Scientist: The target is a nucleotide-binding universal stress protein of the UspA family, from Cohaesibacter, and the binder is a nanobody.

Target sequence: MVNKILVAIDIEHRDSAVRALKQAKLLAEACDAEIHVCFVLAYGFYDYVKPFLVEEVLKDTIANVKVELVGVIRQAGLSDEFVSRHVLKGGVHQQILLLAEKLKPAYIVLNGHSPDATSGVTGPVTAHIARLAPCNLLIVK

Starting nanobody: EVQLVESGGGLVQTGDSLRLSCAASGSTSSISAMAWFRQAPGKQRELVARVFTDGDIKYADFAKVRFTISRDTAKQTVYLQMSSLRPEDTAVYYCAVLIRQTEYWGQGTQVTVSS

Here is the predicted structure of the unmutated complex.
Amino acid sequence: MVNKILVAIDIEHRDSAVRALKQAKLLAEACDAEIHVCFVLAYGFYDYVKPFLVEEVLKDTIANVKVELVGVIRQAGLSDEFVSRHVLKGGVHQQILLLAEKLKPAYIVLNGHSPDATSGVTGPVTAHIARLAPCNLLIVK
Amino acid sequence: EVQLVESGGGLVQTGDSLRLSCAASGSTSSISAMAWFRQAPGKQRELVARVFTDGDIKYADFAKVRFTISRDTAKQTVYLQMSSLRPEDTAVYYCAVLIRQTEYWGQGTQVTVSS
């Protein structure tokens, strides 16, 4: 059975995202595991948005996130073409847990927040994942 | 301490097929992925296809229809079947393996597709 490591990162906090990926690299080295990285676009739905405008904005946002993910992955010393990338949309903890059900990883790795930050994978999201995760959880601060 | 031996390159005509192979030997017990990359003159090296041990495959957009990657785990060999070759496929093709998150590279094999 091939081991998988799911790393959920917040690209807005690049330093903590890179630290999380470096720890995931060490785990993957030890376990001969595949690395999967995800980022959740936690956009609320608008009361009204024309289909073309929503599609175009979302397409551009996804493209930018993919470029940022490659940059973070490379900065962590990983070979980005050997890392599976997932850009998800919806509730942060919900989407991470849904992907974990699909991938069945040995570990979920969460990039922590800066001690001074008010955003990212913090507090309520981390607590929810810790209660519901079907596997080991590593929180990298 | 892993060696990668590529073979199957050469000069072919537009429309021809080629099968590249890459045999890994030595310390191969922890290979988690195998891949083909290519580098055309004056261009950056680019992924052609990769395969993980669980069979998960990714192709570059240009390769999705015409190329097939496969792996023989018993022989620790990765193949690239290339069909309907075009002059723009002319490049040095490199085998790569991932062992404990470190990339190991072959020396490359030249594929030249004439008009």
């Amino acid at each position: 059975m091939v081991n998988k490591i799911l790393v959920a990162i917040d690209i807005e906090h690049r330093d903590s995202a890179v630290r999380a990926l470096k720890q995931a690299k060490l785990l993957a080295e030890a376990c001969d595991a595949e690395i999967h990285v995800c980022f959740v676009l936690a956009y609320g739905f608008y009361d009204y948005v024309k289909p073309f405008l929503v599609e175009e904005v979302l397409k551009d946002t996804i493209a930018n996130v993919k470029v940022e993910l490659v940059g973070v992955i490379r900065q962590a010393g990983l070979s980005d073409e050997f890392v599976s990338r997932h850009v998800l949309k919806g509730g942060v903890h919900q989407q991470i847990l849904l992907l974990a059900e699909k991938l069945k990883p040995a570990y979920i790795v969460l990039n922590g927040h800066s001690p001074d930050a008010t955003s990212g994978v913090t507090g309520p999201v981390t607590a929810h994942i810790a209660r519901l995760a079907p596997c080991n959880l590593l929180i990298v601060k | 301490e892993v060696q990668l031996v590529e073979s199957g390159g050469g000069l072919v005509q537009t429309g021809d097929s080629l099968r590249l192979s890459c045999a890994a030997s030595g310390s191969t017990s922890s290979i988690s992925a195998m891949a083909w990359f290519r580098q055309a003159p004056g261009k950056q090296r680019e992924l052609v296809a990769r395969v993980f041990t669980d069979g998960d495959i990714k192709y570059a957009d240009f390769a999705k229809v015409r190329f097939t990657i496969s792996r023989d785990t018993a022989k620790q060999t990765v193949y690239l079947q290339m069909s309907s070759l075009r002059p723009e496929d002319t490049a040095v093709y490199y085998c790569a393996v991932l062992i404990r998150q470190t990339e190991y590279w072959g020396q490359g094999t030249q594929v030249t597709v004439s008009s």

Where do they meet?

Colleague: At a largely acidic patch of the target. Its Glu29, Asp32 and Glu34 face the nanobody's CDR loops, as do Glu81 and the hydrophobic Phe82, which also touch the framework. Numbering is sequential along each chain. All structures and binding changes here are computed, not measured.

Scientist: What happens with the nanobody substitutions F52L, T53W and D56S in CDR2, plus R100D in CDR3?

Colleague: They come out far behind in the prediction, with no reliable pose. Arg100 forms a salt bridge with target Asp32 and a hydrogen bond to the backbone of target Glu29. Aspartate would probably be repelled there, though any of the substitutions could contribute.

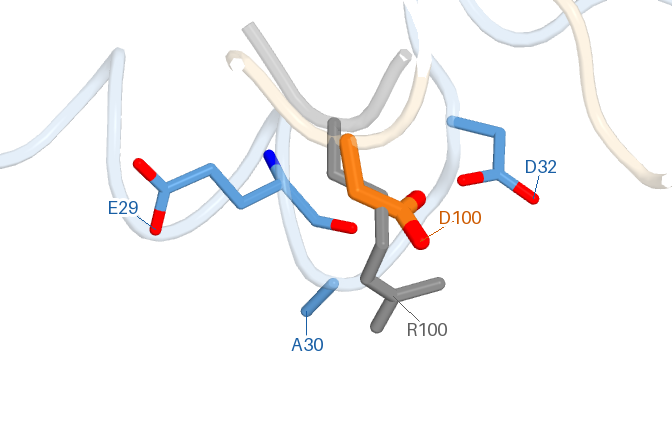
R100D is overlaid on the earlier pose near target Glu29 and Asp32, with the old side chain gray, the new one orange and target residues blue. In every panel, a dashed line is a polar contact in that particular model; the text counts only contacts that most of the models share.

Scientist: And Q101W with E103R, both in CDR3?

Colleague: That pair also falls far behind, without a dependable pose. Gln101 nestles among target Lys25, Ala28, Glu29 and Ile35 and hydrogen-bonds to the target's Ala33 backbone, while Glu103 bonds to target Ser79. Tryptophan may be too bulky, but this step cannot separate the two.

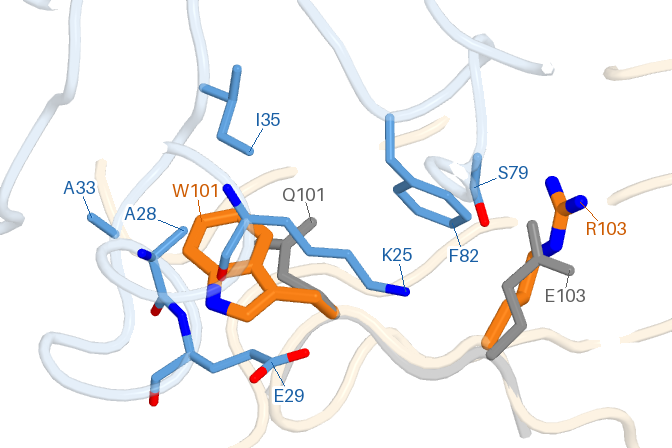
Q101W and E103R are overlaid on the earlier pose near target Ala28, Ile35, Ser79 and Phe82.

Scientist: How about A33I, D54G, K58Q and Q101L?

Colleague: Far behind, and the model cannot place the nanobody with confidence. The substitutions remove side chains that form salt bridges with target Lys4 and Glu81, enlarge a CDR1 residue touching target Phe82, and take away Gln101's amide. No single cause stands out.

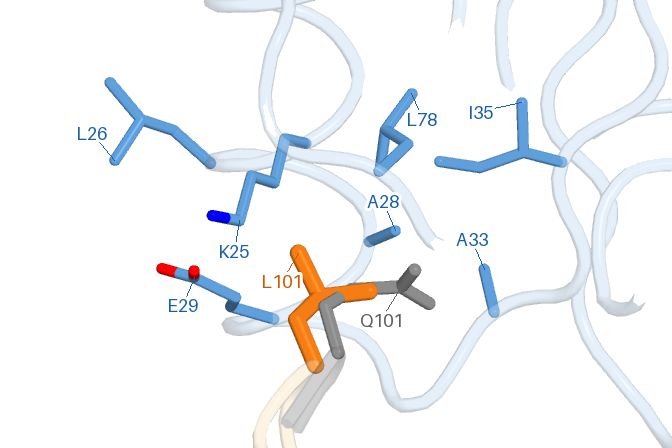
Q101L is overlaid on the earlier pose among target Lys25, Ala28, Ala33 and Ile35.

Scientist: What do S30R in CDR1 and L98Y in CDR3 do?

Colleague: They leave the design far behind, its pose uncertain. Ser30 hydrogen-bonds to target Asp32, and Leu98 rests against target Phe82. Both replacements are larger, so crowding is plausible.

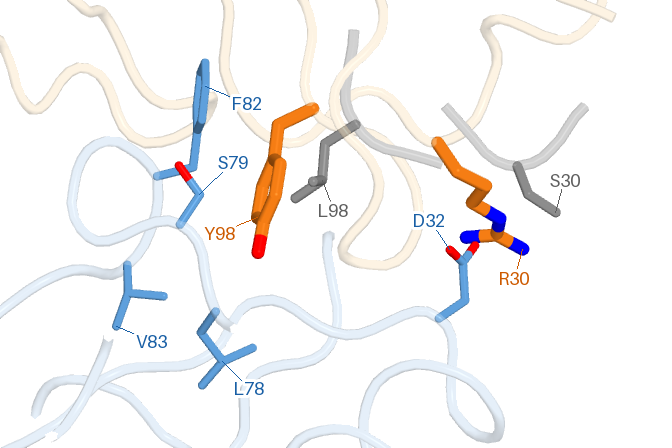
L98Y and S30R appear with target Asp32, Leu78 and Phe82.

Scientist: And Q101Y alone?

Colleague: It comes out far behind, with no trustworthy pose, so changing this residue alone can upset the predicted interface. A rigid ring probably cannot reproduce glutamine's fit and its hydrogen bond to the target backbone.

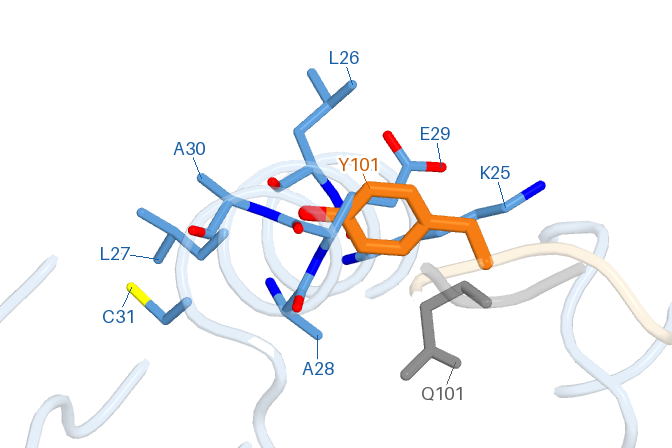
Q101Y is overlaid on the earlier pose beside target Lys25, Ala28 and Glu29.

Scientist: What about R100K with E103R?

Colleague: This pair comes out ahead in the prediction and becomes the working design. Lys100 keeps arginine's contacts with target Glu29 and Asp32. Arg103 trades the bond to target Ser79 for a salt bridge with target Glu81, which the nanobody's Lys58 loses. A positive charge plausibly suits that acid, though neither substitution is isolated. It also casts suspicion on tryptophan in the earlier E103R pair.

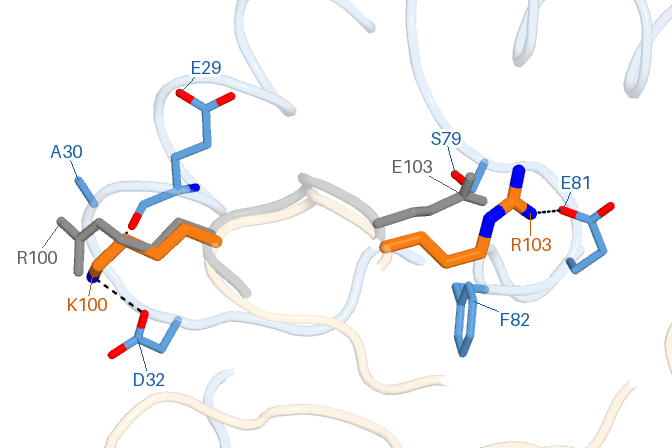
R100K and E103R appear with target Glu29, Asp32, Glu81 and Phe82.

Scientist: How does D54S in CDR2 fare?

Colleague: It moves ahead and is kept. Asp54 has a salt bridge with target Lys4 but sits near the like-charged target Glu34. Serine gives up the bridge and hydrogen-bonds to that glutamate, so relief from repulsion seems to outweigh the loss.

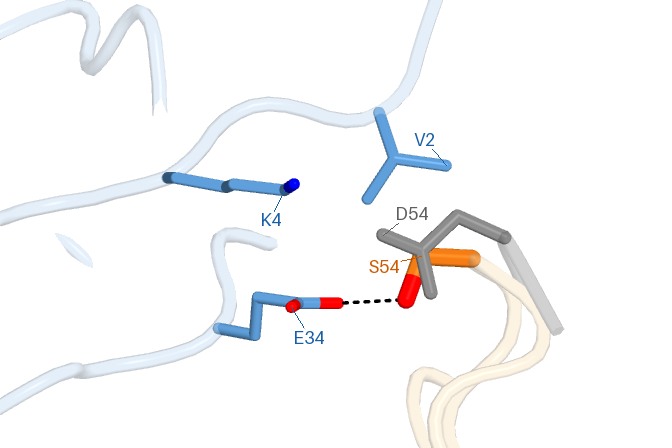
D54S appears with target Val2, Lys4 and Glu34.

Scientist: And S54R at the same position?

Colleague: The prediction puts it far behind. Arginine still touches target Val2, but loses the bond to target Glu34 and gains no salt bridge. Lys100 also loses its bridge to target Asp32. Arginine's length, or its charge near target Lys4, may be responsible.

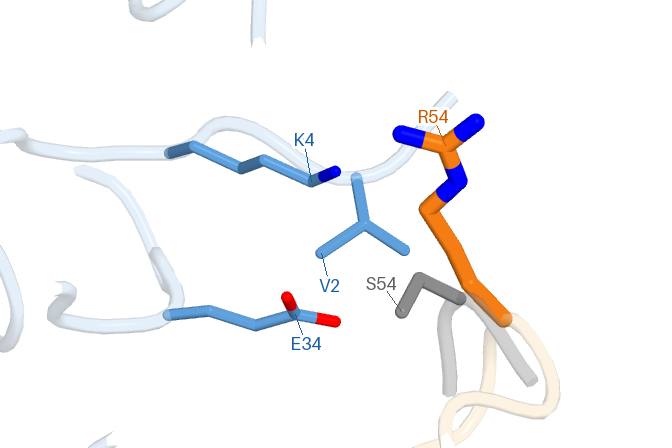
S54R appears beside target Val2, Lys4 and Glu34.

Scientist: What does K58A in CDR2 change?

Colleague: It comes out about level, so Lys58 stays. Alanine removes a positive charge near target Arg85 but makes no lasting contact, suggesting that this repulsion costs little.

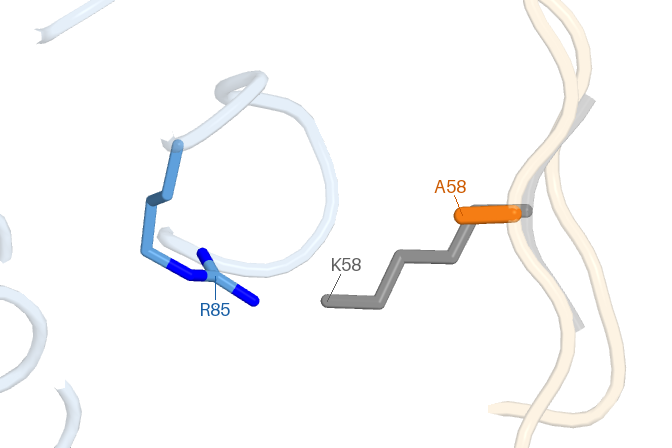
K58A appears near target Arg85.

Scientist: What about S30G, S32T and A33G in CDR1, with F52L?

Colleague: Together they come out ahead, and all enter the working design. Gly30 loses the hydrogen bond to target Asp32, while Thr32 now leans against that residue. Gly33 only grazes target Phe82, and Leu52 keeps phenylalanine's contacts with target Glu34 and Phe82. Elsewhere, Gln101 regains contact with target Ile35, Phe37 leaves target Phe82, and Asp56 no longer sits near target Glu34. The loops may settle better, but the credit belongs to the group.

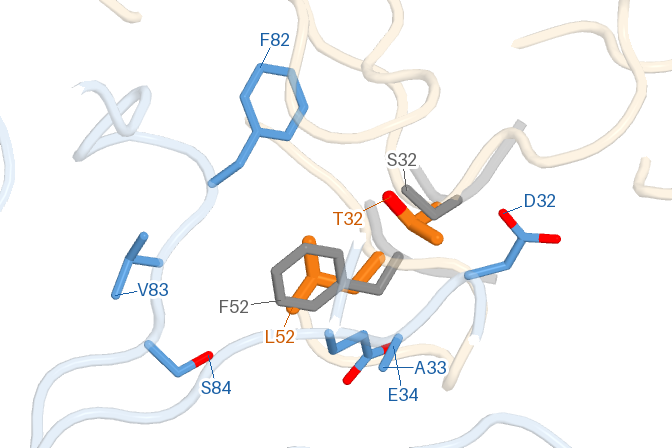
F52L and S32T appear with target Asp32, Glu34 and Phe82.

Scientist: And T53S with L98I?

Colleague: Neither ahead nor behind, so they are not kept. Ser53 still touches target Val2, and Ile98 still touches target Phe82, as one might expect of conservative substitutions.

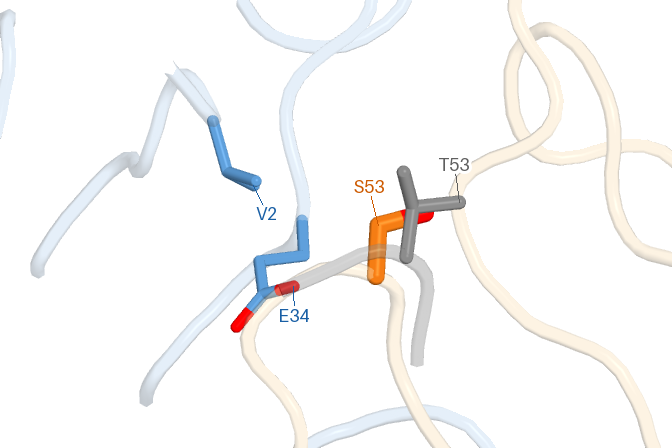
T53S appears with target Val2 and Glu34.

Scientist: How do A35L, R50N, T53L and Q101M do?

Colleague: They land far behind, with no convincing pose. Ala35 and Arg50 both lie against target Phe82, while Arg50 and Gln101 hydrogen-bond to the target backbone. Crowding the ring or losing those bonds could each explain it.

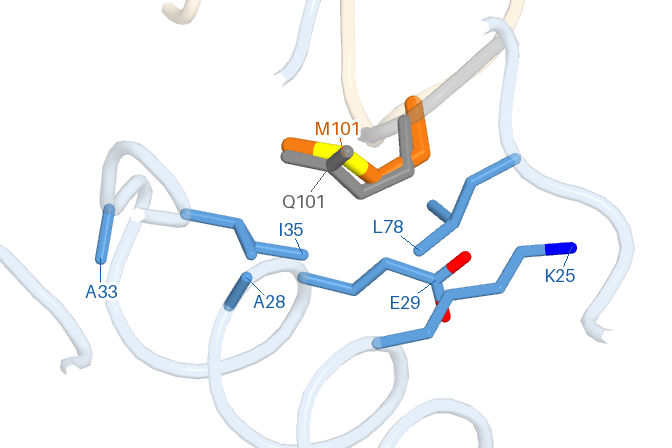
Q101M appears among target Lys25, Ala28, Ala33, Ile35 and Leu78.

Scientist: What about S54H with R103N?

Colleague: That step comes out behind. His54 keeps the bonds to target Glu34 and adds contact with target Lys4. Asn103 bonds to target Ser79 but gives up the target's Glu81 and Phe82, and Thr32 slips off target Asp32. The lost salt bridge is a likely cost, although histidine may contribute.

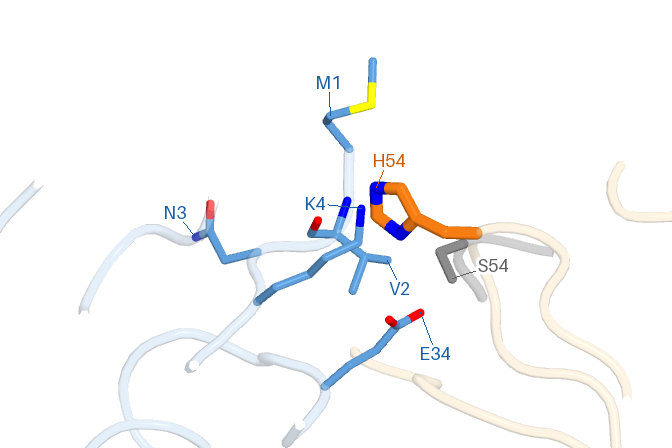
S54H appears with target Val2, Lys4 and Glu34.

Scientist: And A96G, at the base of CDR3?

Colleague: The prediction is about even, and alanine stays. Neither residue makes steady contact with the target, and Gln101 loses touch with target Ile35 at no evident cost.

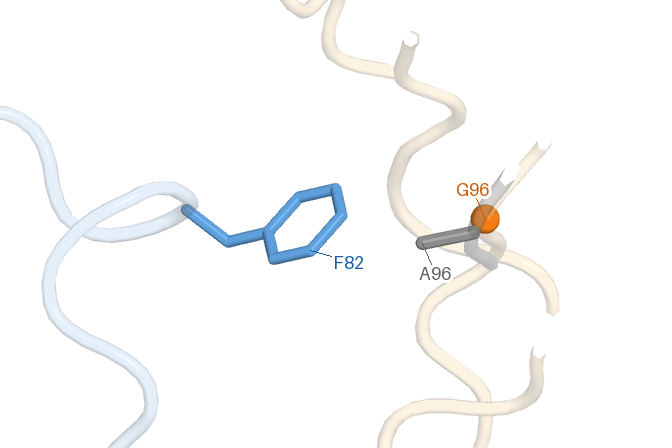
A96G appears with target Phe82.

Scientist: What does S54A do?

Colleague: It draws level, so serine remains. Alanine loses the side-chain hydrogen bond to target Glu34 but keeps the one from its own backbone. The earlier gain from D54S therefore probably owes more to removing aspartate than to adding a hydroxyl.

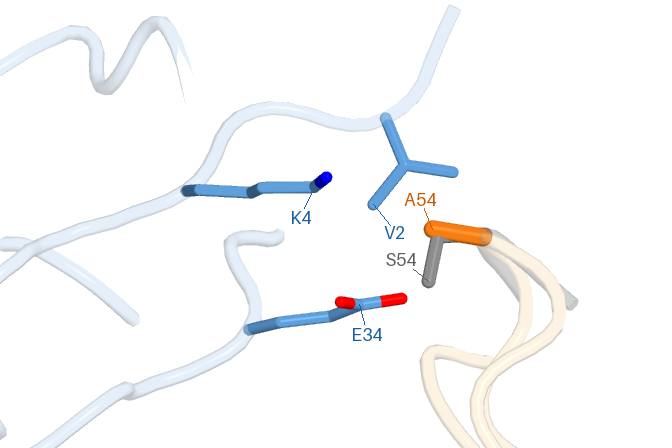
S54A appears near target Val2, Lys4 and Glu34.

Scientist: How about G33F in CDR1?

Colleague: It trails far behind the working design. The new ring touches target Glu81 and Phe82, but the nanobody's Ala35, Arg50 and Leu52 all lose contact with that phenylalanine. It seems to displace the existing packing, and new polar contacts with target Asp80 and Val83 do not compensate.

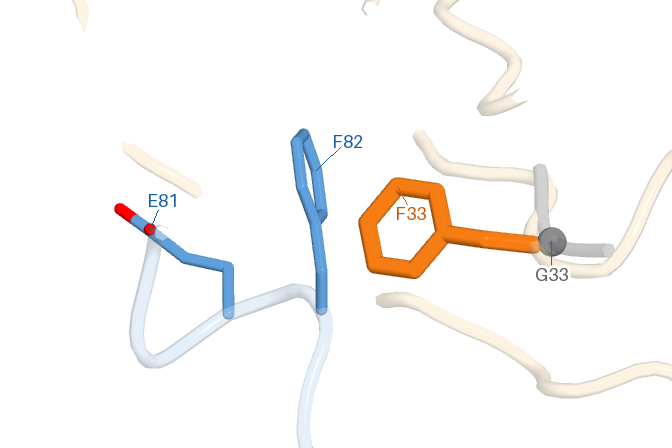
G33F appears with target Glu81 and Phe82.

Scientist: And L52Y with S54W?

Colleague: Those come out far behind. Tyr52 hydrogen-bonds to the backbone of target Phe82 but leaves target Glu34, which Trp54 touches without serine's bonds. Contacts also vanish between Thr53 and target Val2, Asp56 and target Ser84, and Arg103 and target Phe82. The added bulk may push CDR2 out of position.

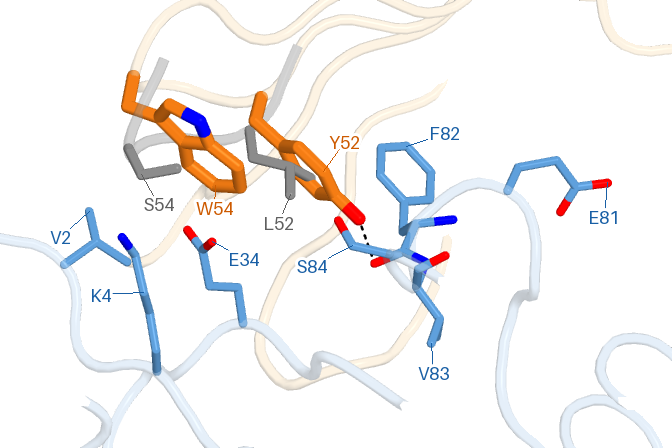
L52Y and S54W appear with target Val2, Glu34, Phe82 and Ser84.

Scientist: What about L52N?

Colleague: It comes out roughly level, and leucine stays. Asparagine still touches target Glu34 and exchanges packing against target Phe82 for a hydrogen bond to its backbone, apparently an even trade.

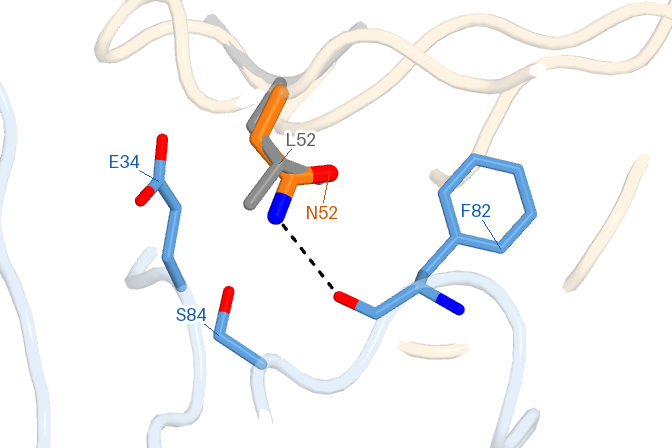
L52N appears with target Glu34, Phe82 and Ser84.

Scientist: Which design is best overall?

Colleague: The one carrying S30G, S32T, A33G, F52L, D54S, R100K and E103R. It comes out far ahead of the start, with a confidently predicted interface.

Final nanobody: EVQLVESGGGLVQTGDSLRLSCAASGSTSGITGMAWFRQAPGKQRELVARVLTSGDIKYADFAKVRFTISRDTAKQTVYLQMSSLRPEDTAVYYCAVLIKQTRYWGQGTQVTVSS

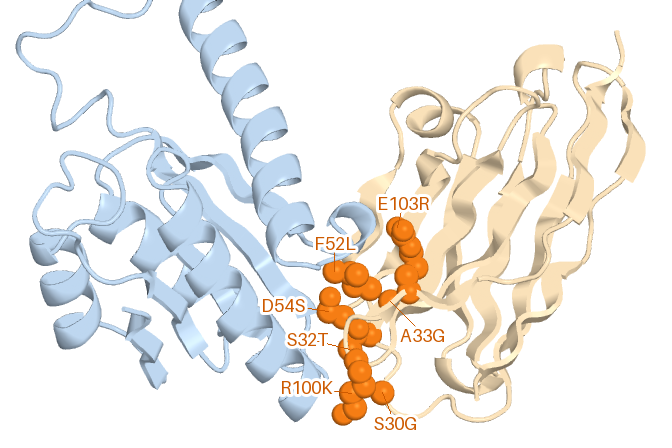
The final complex shows the target in pale blue and the nanobody in pale orange, with side chains that differ from the start as orange spheres.

Scientist: So what does this target want from a binder?

Colleague: The predictions favor surrounding target Phe82 with the nanobody's Ala35, Arg50, Leu52, Leu98 and Arg103, while keeping position 33 small. Isoleucine also appears to serve at 98, and asparagine at 52. They favor positive side chains at 100 and 103, facing target Asp32 and Glu81, and a small neutral residue at 54 beside target Glu34. Glutamine looks worth keeping at 101, where it bonds to the target backbone: every variant replacing it falls far behind, though only tyrosine is tried alone. They disfavor acids facing the target's acids, phenylalanine at 33, arginine at 54, and large aromatics at 52 and 54 together.